Designing a nanobody against the small subunit of 3-isopropylmalate dehydratase

An exposed patch of strands and loops is hard to grip when its greasy side chains lie among polar ones. A binder has to cover the former without leaving the latter short of hydrogen bonds. That is the problem on this target, the small subunit of 3-isopropylmalate dehydratase from Heliobacterium modesticaldum. All structures and binding effects here are predicted by computation, not measured.

Target sequence: MEFTGRVWKFGKDIDTDAIIPARYLNTTSPEELAKHCMEDADPSFPQKVRKGDIIVADKNFGCGSSREHAPIAIKAAGVPCVIAKSFARIFFRNAINIGLPIFECPEAVDGIREGDVVQVNADRGVIFNMTTGQTYTAKALPASMQSIIQAGGLMQYVKTRVAEGK

Starting nanobody: QVQLVETGGGLVQPGGSLRLSCTASGFTVNDYLMNWVRQAPGKGLEWLSGINKGSDITYYADSVKGRFTISRDNAKNTLYLQMNSLQPDDTAVYFCAKSDFSKIPAYSRGYQFDYWGQGTQVTVSS

Folding the sequences together gives this model.
């Protein structure tokens, strides 16, 4: 899986309310959640985000409440992956389970600026900043987690294994 | 045999326009992220623009956004760069370059495109 996109950059401790405000959690519709993604962190994001744009954040992305609404909103907004210095543990698990690729790479976060254009090879964990010419390598995901992401999430992964008689 | 051939460079006055062309052989331009890069005298390489494979999604460096336009003609297997409002600091050799991200080393400094053209000179001077 390969992604190319323009970067939206955020700081540390971006919590699940910043990603998707609690006032919108009365729906599980990905389309409705996407309309309000990152609204409280940057009100211009839901207005200006384009399909393929990438979120880059500092430490502890996705802290706070443990709801799948946060990674669902990100994926539905057309963001193909998130790069951060670290992720809150429950956000990390929820992102994998819904098939949202995530990358821990402190060096990339330090070297990528708002508006930079980056390429990500999810299979190799390689991040290339086209704007600067710098390349970074994220921490590897276990093969089972990569398989879940490649299937498009845990439910799709399970359906695929059942169809193959596994 | 992969080849990229740039044409359309030349001398232009400040405020003028040029269109660069990059004709590819040995591969289909629509199958890869295609890029324009320049090297000004005595300076390093500067990535300017890219057009994504299989789509019309385009990317620009801040230095050229609003002035330069990348495009692709799949029938001619040709990449273009329309350059408007040219200024003396746009003077450079301009290259087209093919990305194959599967081949980029896991850690590197500098642009690692797998094939480059020979370049075309653009000179902006009164």
């Amino acid at each position: 899986m390969e992604f190319t996109g323009r970067v939206w950059k955020f700081g540390k401790d971006i919590d699940t309310d910043a990603i998707i405000p609690a006032r919108y959690l009365n729906t599980t519709s990905p389309e409705e959640l996407a309309k309000h993604c990152m609204e409280d962190a940057d009100p211009s994001f839901p207005q200006k985000v384009r399909k393929g744009d990438i979120i880059v954040a500092d430490k502890n992305f996705g802290c706070g409440s443990s709801r799948e609404h946060a990674p669902i909103a990100i994926k539905a907004a057309g963001v193909p992956c998130v790069i951060a210095k670290s992720f809150a543990r429950i956000f990390f698990r929820n992102a994998i389970n819904i098939g949202l690729p995530i990358f821990e790479c402190p060096e990339a976060v330090d070297g990528i600026r708002e508006g930079d254009v980056v390429q990500v090879n999810a299979d190799r964990g390689v991040i290339f900043n086209m704007t600067t010419g710098q390349t970074y390598t994220a921490k590897a995901l276990p093969a089972s987690m990569q398989s879940i992401i490649q299937a498009g999430g845990l439910m799709q992964y399970v359906k695929t294994r059942v169809a193959e008689g596994k | 045999q992969v080849q990229l051939v740039e044409t359309g460079g030349g001398l232009v006055q400040p405020g003028g326009s040029l269109r660069l062309s990059c004709t590819a052989s040995g591969f289909t331009v629509n199958d890869y992220l295609m890029n324009w890069v320049r090297q000004a005298p005595g300076k390093g390489l500067e990535w300017l623009s890219g057009i994504n494979k299989g789509s019309d999604i385009t990317y620009y460096a801040d230095s050229v956004k609003g002035r330069f336009t990348i495009s692709r003609d799949n029938a001619k297997n040709t990449l273009y760069l329309q350059m408007n409002s040219l200024q003396p600091d746009d003077t450079a050799v301009y290259f087209c370059a093919k990305s194959d991200f599967s081949k980029i080393p896991a850690y590197s400094r500098g642009y690692q495109f797998d094939y480059w053209g020979q370049g075309t000179q653009v000179t902006v001077s009164s």

Numbering runs sequentially along each chain, with no antibody scheme. Target residues are labelled as such, and all others belong to the nanobody, whose binding loops are CDR1, CDR2 and CDR3. Each step is made on, and compared with, the best design so far.

1. Q: What does p.Ser102Gln/p.Ile104Asp do in CDR3? A: It is predicted to be very harmful, so the starting design stays. Ser102 and Ile104 both hydrogen-bond through their backbones to target Arg124, and Ile104 rests against target Phe128. The variant cannot be placed reliably, leaving its contacts unknown. Putting a charge beside an aromatic ring may be part of the cost.

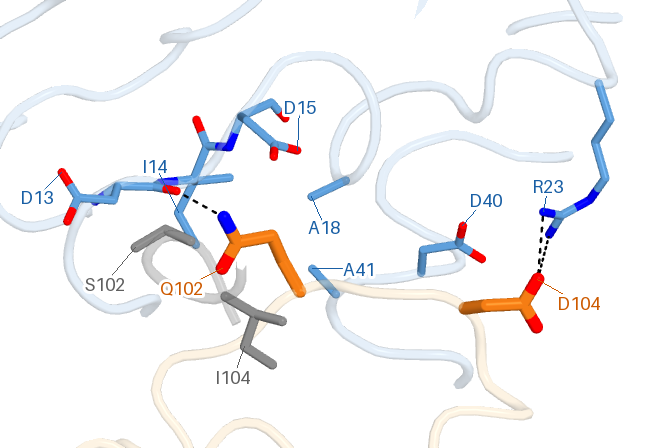
Overlay of the old binder on the new pose for p.Ser102Gln/p.Ile104Asp near target Asp15 and Arg23, with old side chains gray, new ones orange and target residues blue. In every panel, a dashed line is a polar contact in that particular model; the text counts only contacts that most of the models share.

2. Q: How does p.Ser99Phe/p.Phe101Ile/p.Tyr111Phe fare, also in CDR3? A: Computed binding goes up greatly, and all three changes are kept. Ser99 only grazes target Gln119, whereas Phe99 covers target Gln119, Phe128 and Met130. Ile101 gives up target Phe128, reaches target Glu2 and retains the backbone bond to target Arg124. Phe111 stays against target Thr132 and Gly133, without the tyrosine's bonds to the target backbone. Burying greasy surface under Phe99 is a plausible gain, though no single change can take the credit.

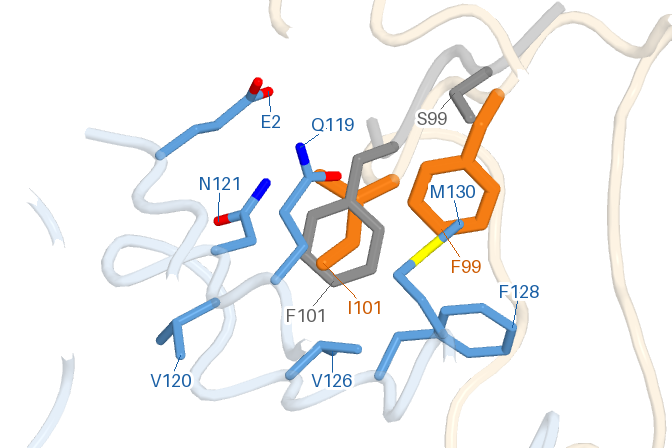
The changes p.Ser99Phe/p.Phe101Ile with target Glu2, Gln119, Phe128 and Met130.

3. Q: What follows from p.Leu33Asn/p.Ser108Thr? A: This is expected to be a weaker binder and is set aside. In CDR1, Leu33 leans on target Met130, while Asn33 merely brushes target Thr4 and Gln119. In CDR3, Thr108 still bonds to target Thr135, now through its backbone. Losing a nonpolar partner for the methionine may explain the decline.

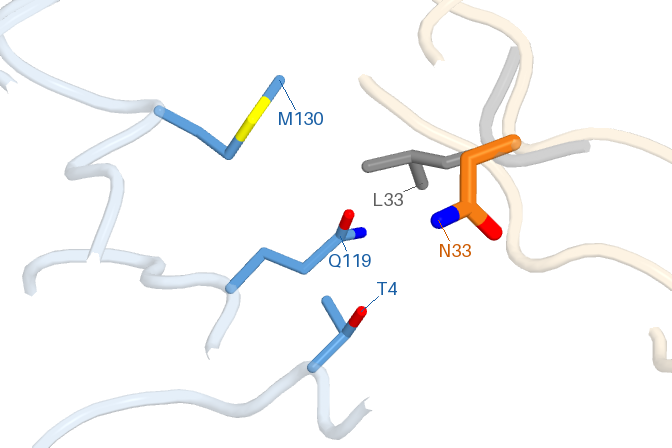
The change p.Leu33Asn with target Thr4, Gln119 and Met130.

4. Q: What about p.Asn35Ile/p.Ile104Ser/p.Gly110Ser? A: The set is predicted to diminish binding severely and is dropped. Beforehand, Asn35 in CDR1 hardly reaches target Met130, Ile104 contacts target Arg124 and Thr135, and Gly110 pairs backbone to backbone with target Gly133. No trustworthy pose emerges afterwards, so a disturbed CDR3 shape is only a guess.

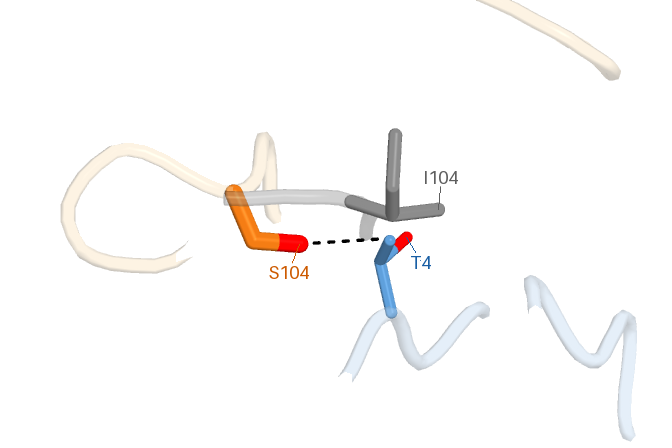
The change p.Ile104Ser near target Thr4, with the old binder laid onto the new pose.

5. Q: How does CDR3 respond to p.Ile104Val/p.Ala106Pro? A: The pair is expected to help slightly and is carried forward. Valine preserves the backbone bond to target Arg124 and the contact with target Thr135. Proline, like alanine, only skims target Arg124 and Thr137, while Gln112 now meets target Phe128. Proline may steady the loop, but the contacts at the changed positions do not explain the gain.

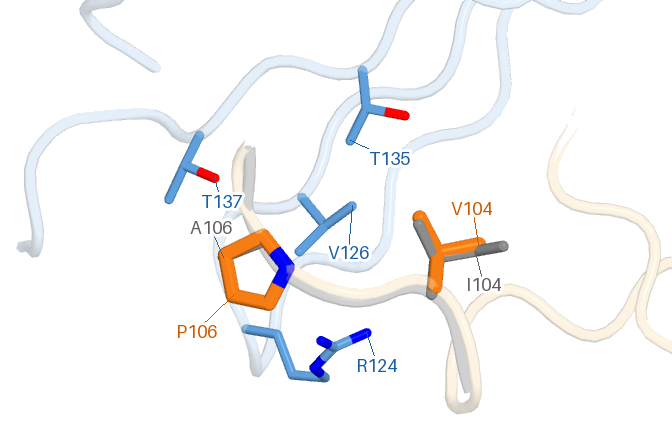
The changes p.Ile104Val/p.Ala106Pro with target Arg124, Thr135 and Thr137.

6. Q: What is the effect of p.Asn52Gln/p.Tyr107Asn? A: It is predicted to be harmless but no real improvement, and is not adopted. Either amide at CDR2 position 52 scarcely meets target Thr4. In CDR3, the tyrosine's packing against target Thr137 gives way to hydrogen bonds with that residue, and Arg109 bonds to target Gln134. The exchange may be roughly even.

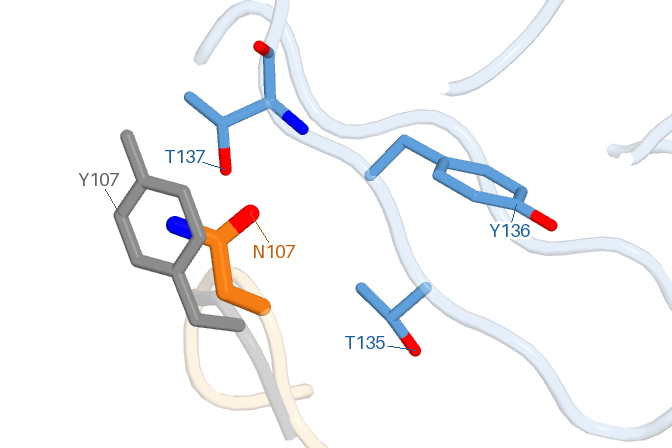
The change p.Tyr107Asn with target Thr135, Tyr136 and Thr137.

7. Q: Where does p.Ile57Asp/p.Phe99Met/p.Ser108Asn lead? A: Computed binding goes down slightly, so the best design so far stands. CDR2 position 57 has no lasting contact either way. Met99 holds target Phe128 but releases target Gln119 and Met130. Asn108 bonds to target Gln134 and the backbone of target Thr135, while Gly110 loses its backbone pairing. A new salt bridge from Asp62 to target Arg6 may partly offset these losses.

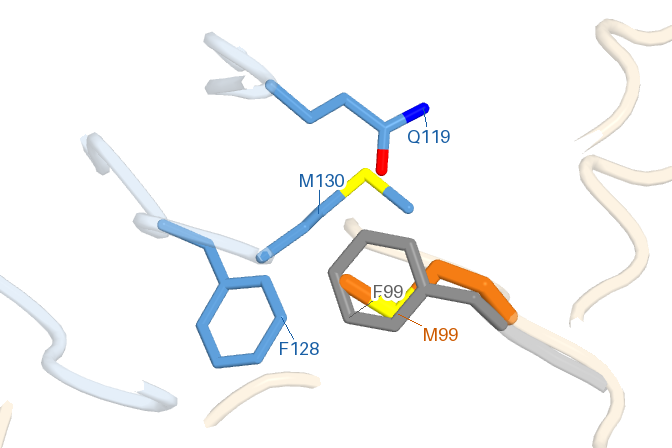
The change p.Phe99Met with target Gln119, Phe128 and Met130.

8. Q: What happens with p.Lys103Asp/p.Ser108Leu in CDR3? A: The pair is expected to hurt badly and is discarded. Lys103 has only a glancing contact with target Arg124, and Ser108 hydrogen-bonds to target Thr135. The changes reverse a charge and remove a hydroxyl, but the resulting pose is too uncertain to show which matters.

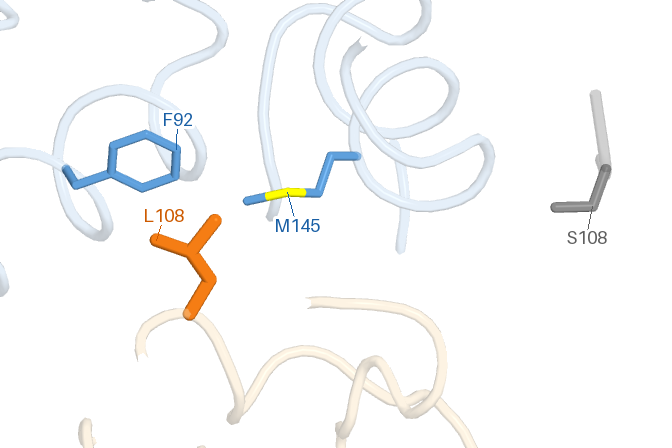
The change p.Ser108Leu near target Phe92 and Met145, with the old binder laid onto the new pose.

9. Q: How does p.Leu33Thr/p.Pro106Arg compare? A: It is expected to be a much weaker binder and is not kept. Thr33 trades packing against target Met130 for a hydrogen bond to target Gln119. Arg106 bonds to target Arg124 and Thr137, which proline only skims. However, Phe99 leaves target Met130 and Gly110 loses its bond to target Gly133, suggesting that the new polar contacts cannot repay what is displaced.

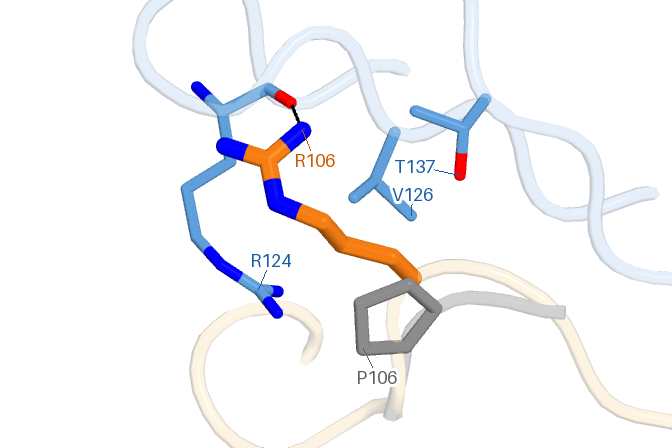
The change p.Pro106Arg with target Arg124, Val126 and Thr137.

10. Q: What comes of p.Leu33His/p.Ile101Thr/p.Phe111Asn? A: Computed binding goes down sharply, and the set is rejected. His33 bonds to target Thr4 instead of covering target Met130. Thr101 adds hydrogen bonds to target Glu2 and Asn121, but Lys53 loses its salt bridge to that glutamate. Asn111 abandons target Thr132 and Gly133. Polar groups pay a price for leaving water, which may make them poor substitutes for this nonpolar packing.

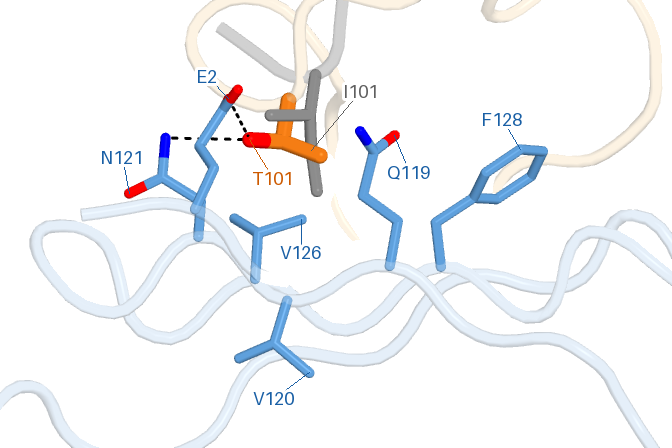
The change p.Ile101Thr with target Glu2, Gln119, Asn121 and Val126.

11. Q: And p.Ser102Glu/p.Lys103Phe/p.Gln112Val, all in CDR3? A: These are predicted to be highly harmful and go no further. Ser102 bonds through its backbone to target Arg124, Lys103 sits at that residue's fringe, and Gln112 lies against target Phe128. With no dependable pose for the variant, the cause remains open.

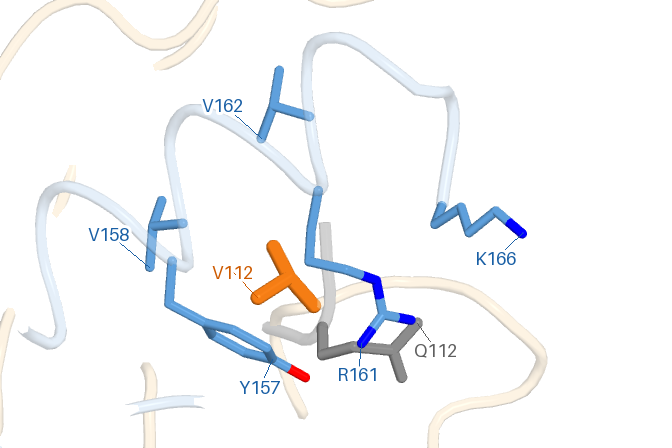
The change p.Gln112Val near target Tyr157 and Arg161, with the old binder laid onto the new pose.

12. Q: What does p.Ile101Leu/p.Phe111Trp bring? A: It is predicted to diminish binding, so Ile101 and Phe111 remain. Leucine keeps most of the isoleucine's contacts but loses target Glu2. Tryptophan adds contact with target Phe128 and a bond to the backbone of target Met130, while Gln112 loses its hold on target Phe128. The larger ring may be competing with its neighbour, although the two changes cannot be separated.

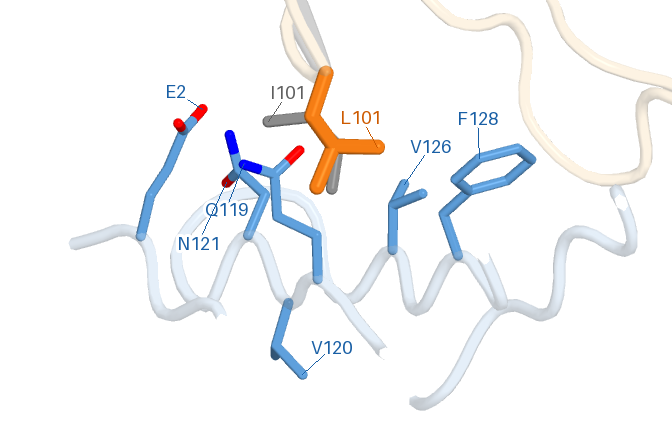
The change p.Ile101Leu with target Glu2, Gln119, Asn121 and Val126.

13. Q: How does p.Leu33Phe/p.Asn52Gln turn out? A: It is predicted to boost binding slightly and becomes the best design so far. Phe33 retains the leucine's contact with target Met130 and extends over target Thr4 and Gln119. Gln52 hydrogen-bonds to target Thr4, which asparagine hardly reaches, and Val104 gains target Val126. The same glutamine makes no such bond in step 6, so it may depend on the nearby ring.

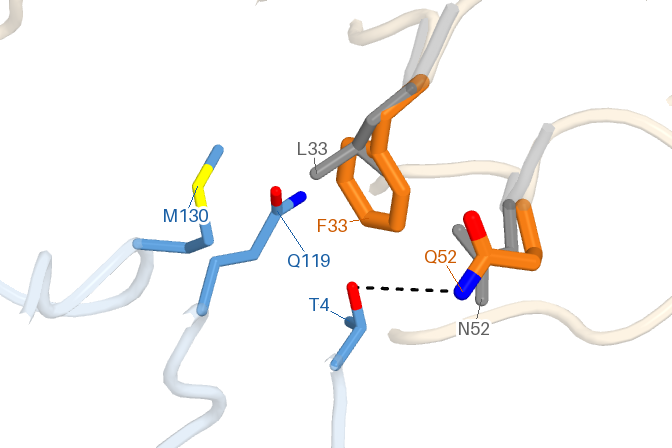
The changes p.Leu33Phe/p.Asn52Gln with target Thr4, Gln119 and Met130.

14. Q: What results from p.Phe99Tyr/p.Ser108Asn? A: The pair is expected to hurt greatly and is left behind. Tyr99 keeps the ring's contacts and adds a hydrogen bond to target Gln119, while Asn108 bonds as in step 7. Yet Phe33 loses target Gln119 and Met130, and Gln52 loses its bond to target Thr4. The added hydroxyl may unsettle these neighbours, though Asn108 could contribute.

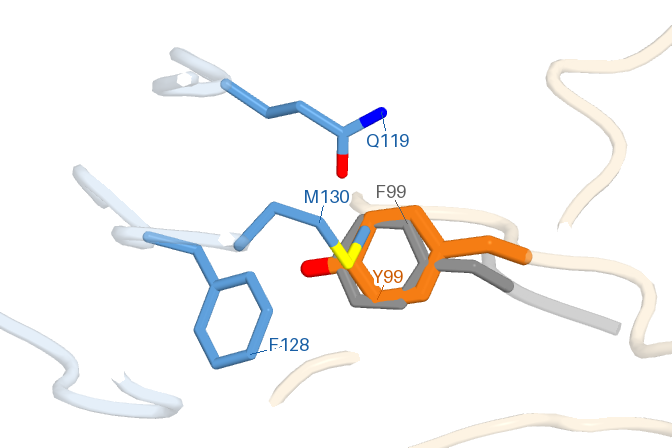
The change p.Phe99Tyr with target Gln119, Phe128 and Met130.

15. Q: What does p.Phe99Met/p.Phe111Trp/p.Gln112Gly do? A: Computed binding goes down, and none of the changes is kept. Met99 lets go of target Gln119, and Gly112 has no side chain to lay against target Phe128. Trp111 spreads onto target Phe128 and Met130, but Phe33 again loses target Gln119 and Met130. Wider coverage by tryptophan apparently fails to make up for these losses.

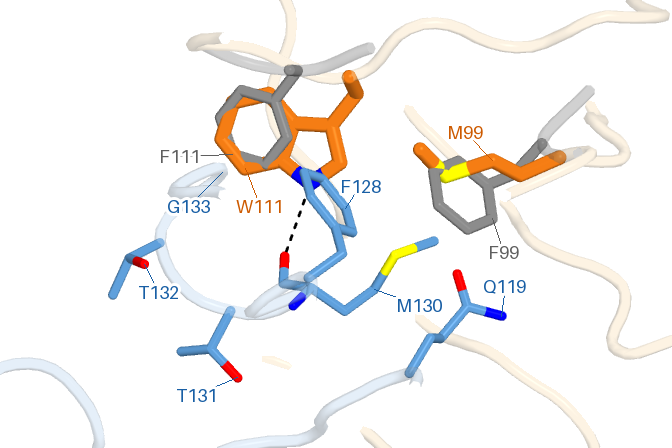
The changes p.Phe99Met/p.Phe111Trp with target Gln119, Phe128, Met130 and Gly133.

16. Q: How does p.Phe33Leu/p.Ile57Thr/p.Phe111Tyr fare? A: It is expected to be a weaker binder and is not adopted. Leu33 keeps only target Met130, and the Gln52 bond to target Thr4 disappears. Thr57 just grazes target Arg50, where isoleucine has no steady partner. Tyr111 gains target Phe128 and bonds to the backbone of target Met130 and Thr131, while Gln112 loses target Phe128. Extra bonds at position 111 again seem not to compensate.

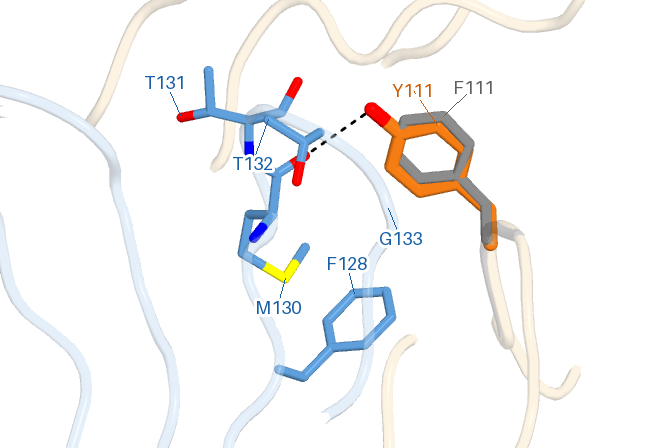
The change p.Phe111Tyr with target Phe128, Met130, Thr131 and Gly133.

The best design overall comes from step 13 and is expected to be a much stronger binder than the start. It carries p.Leu33Phe/p.Asn52Gln/p.Ser99Phe/p.Phe101Ile/p.Ile104Val/p.Ala106Pro/p.Tyr111Phe.

Final sequence: QVQLVETGGGLVQPGGSLRLSCTASGFTVNDYFMNWVRQAPGKGLEWLSGIQKGSDITYYADSVKGRFTISRDNAKNTLYLQMNSLQPDDTAVYFCAKFDISKVPPYSRGFQFDYWGQGTQVTVSS

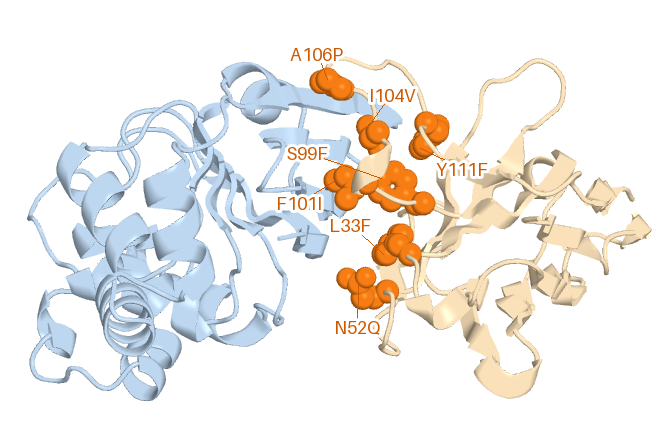
The whole final complex, with the target pale blue, the nanobody pale orange and side chains that differ from the start as orange spheres.

The predictions favor nonpolar cover over target Gln119, Phe128 and Met130. Phenylalanines at 33 and 99 supply much of it, supported by framework Trp47 and by Gln112 and Phe113. Around this centre, the favored design has isoleucine at 101, a compact aliphatic residue at 104, proline at 106 and phenylalanine at 111. Its polar anchors include Gln52 to target Thr4, Lys53 to target Glu2, Ser108 to target Thr135, and the CDR3 backbone to target Arg124 and Gly133.

The predictions disfavor designs with polar residues at 33, methionine or tyrosine at 99, larger or more polar residues at 111, acidic residues at 102 to 104, or replacements for Ser108. Because the changes come in groups, these preferences are inferences. Their common lesson is that an added hydrogen bond seldom improves computed binding when neighbouring packing is lost along with it.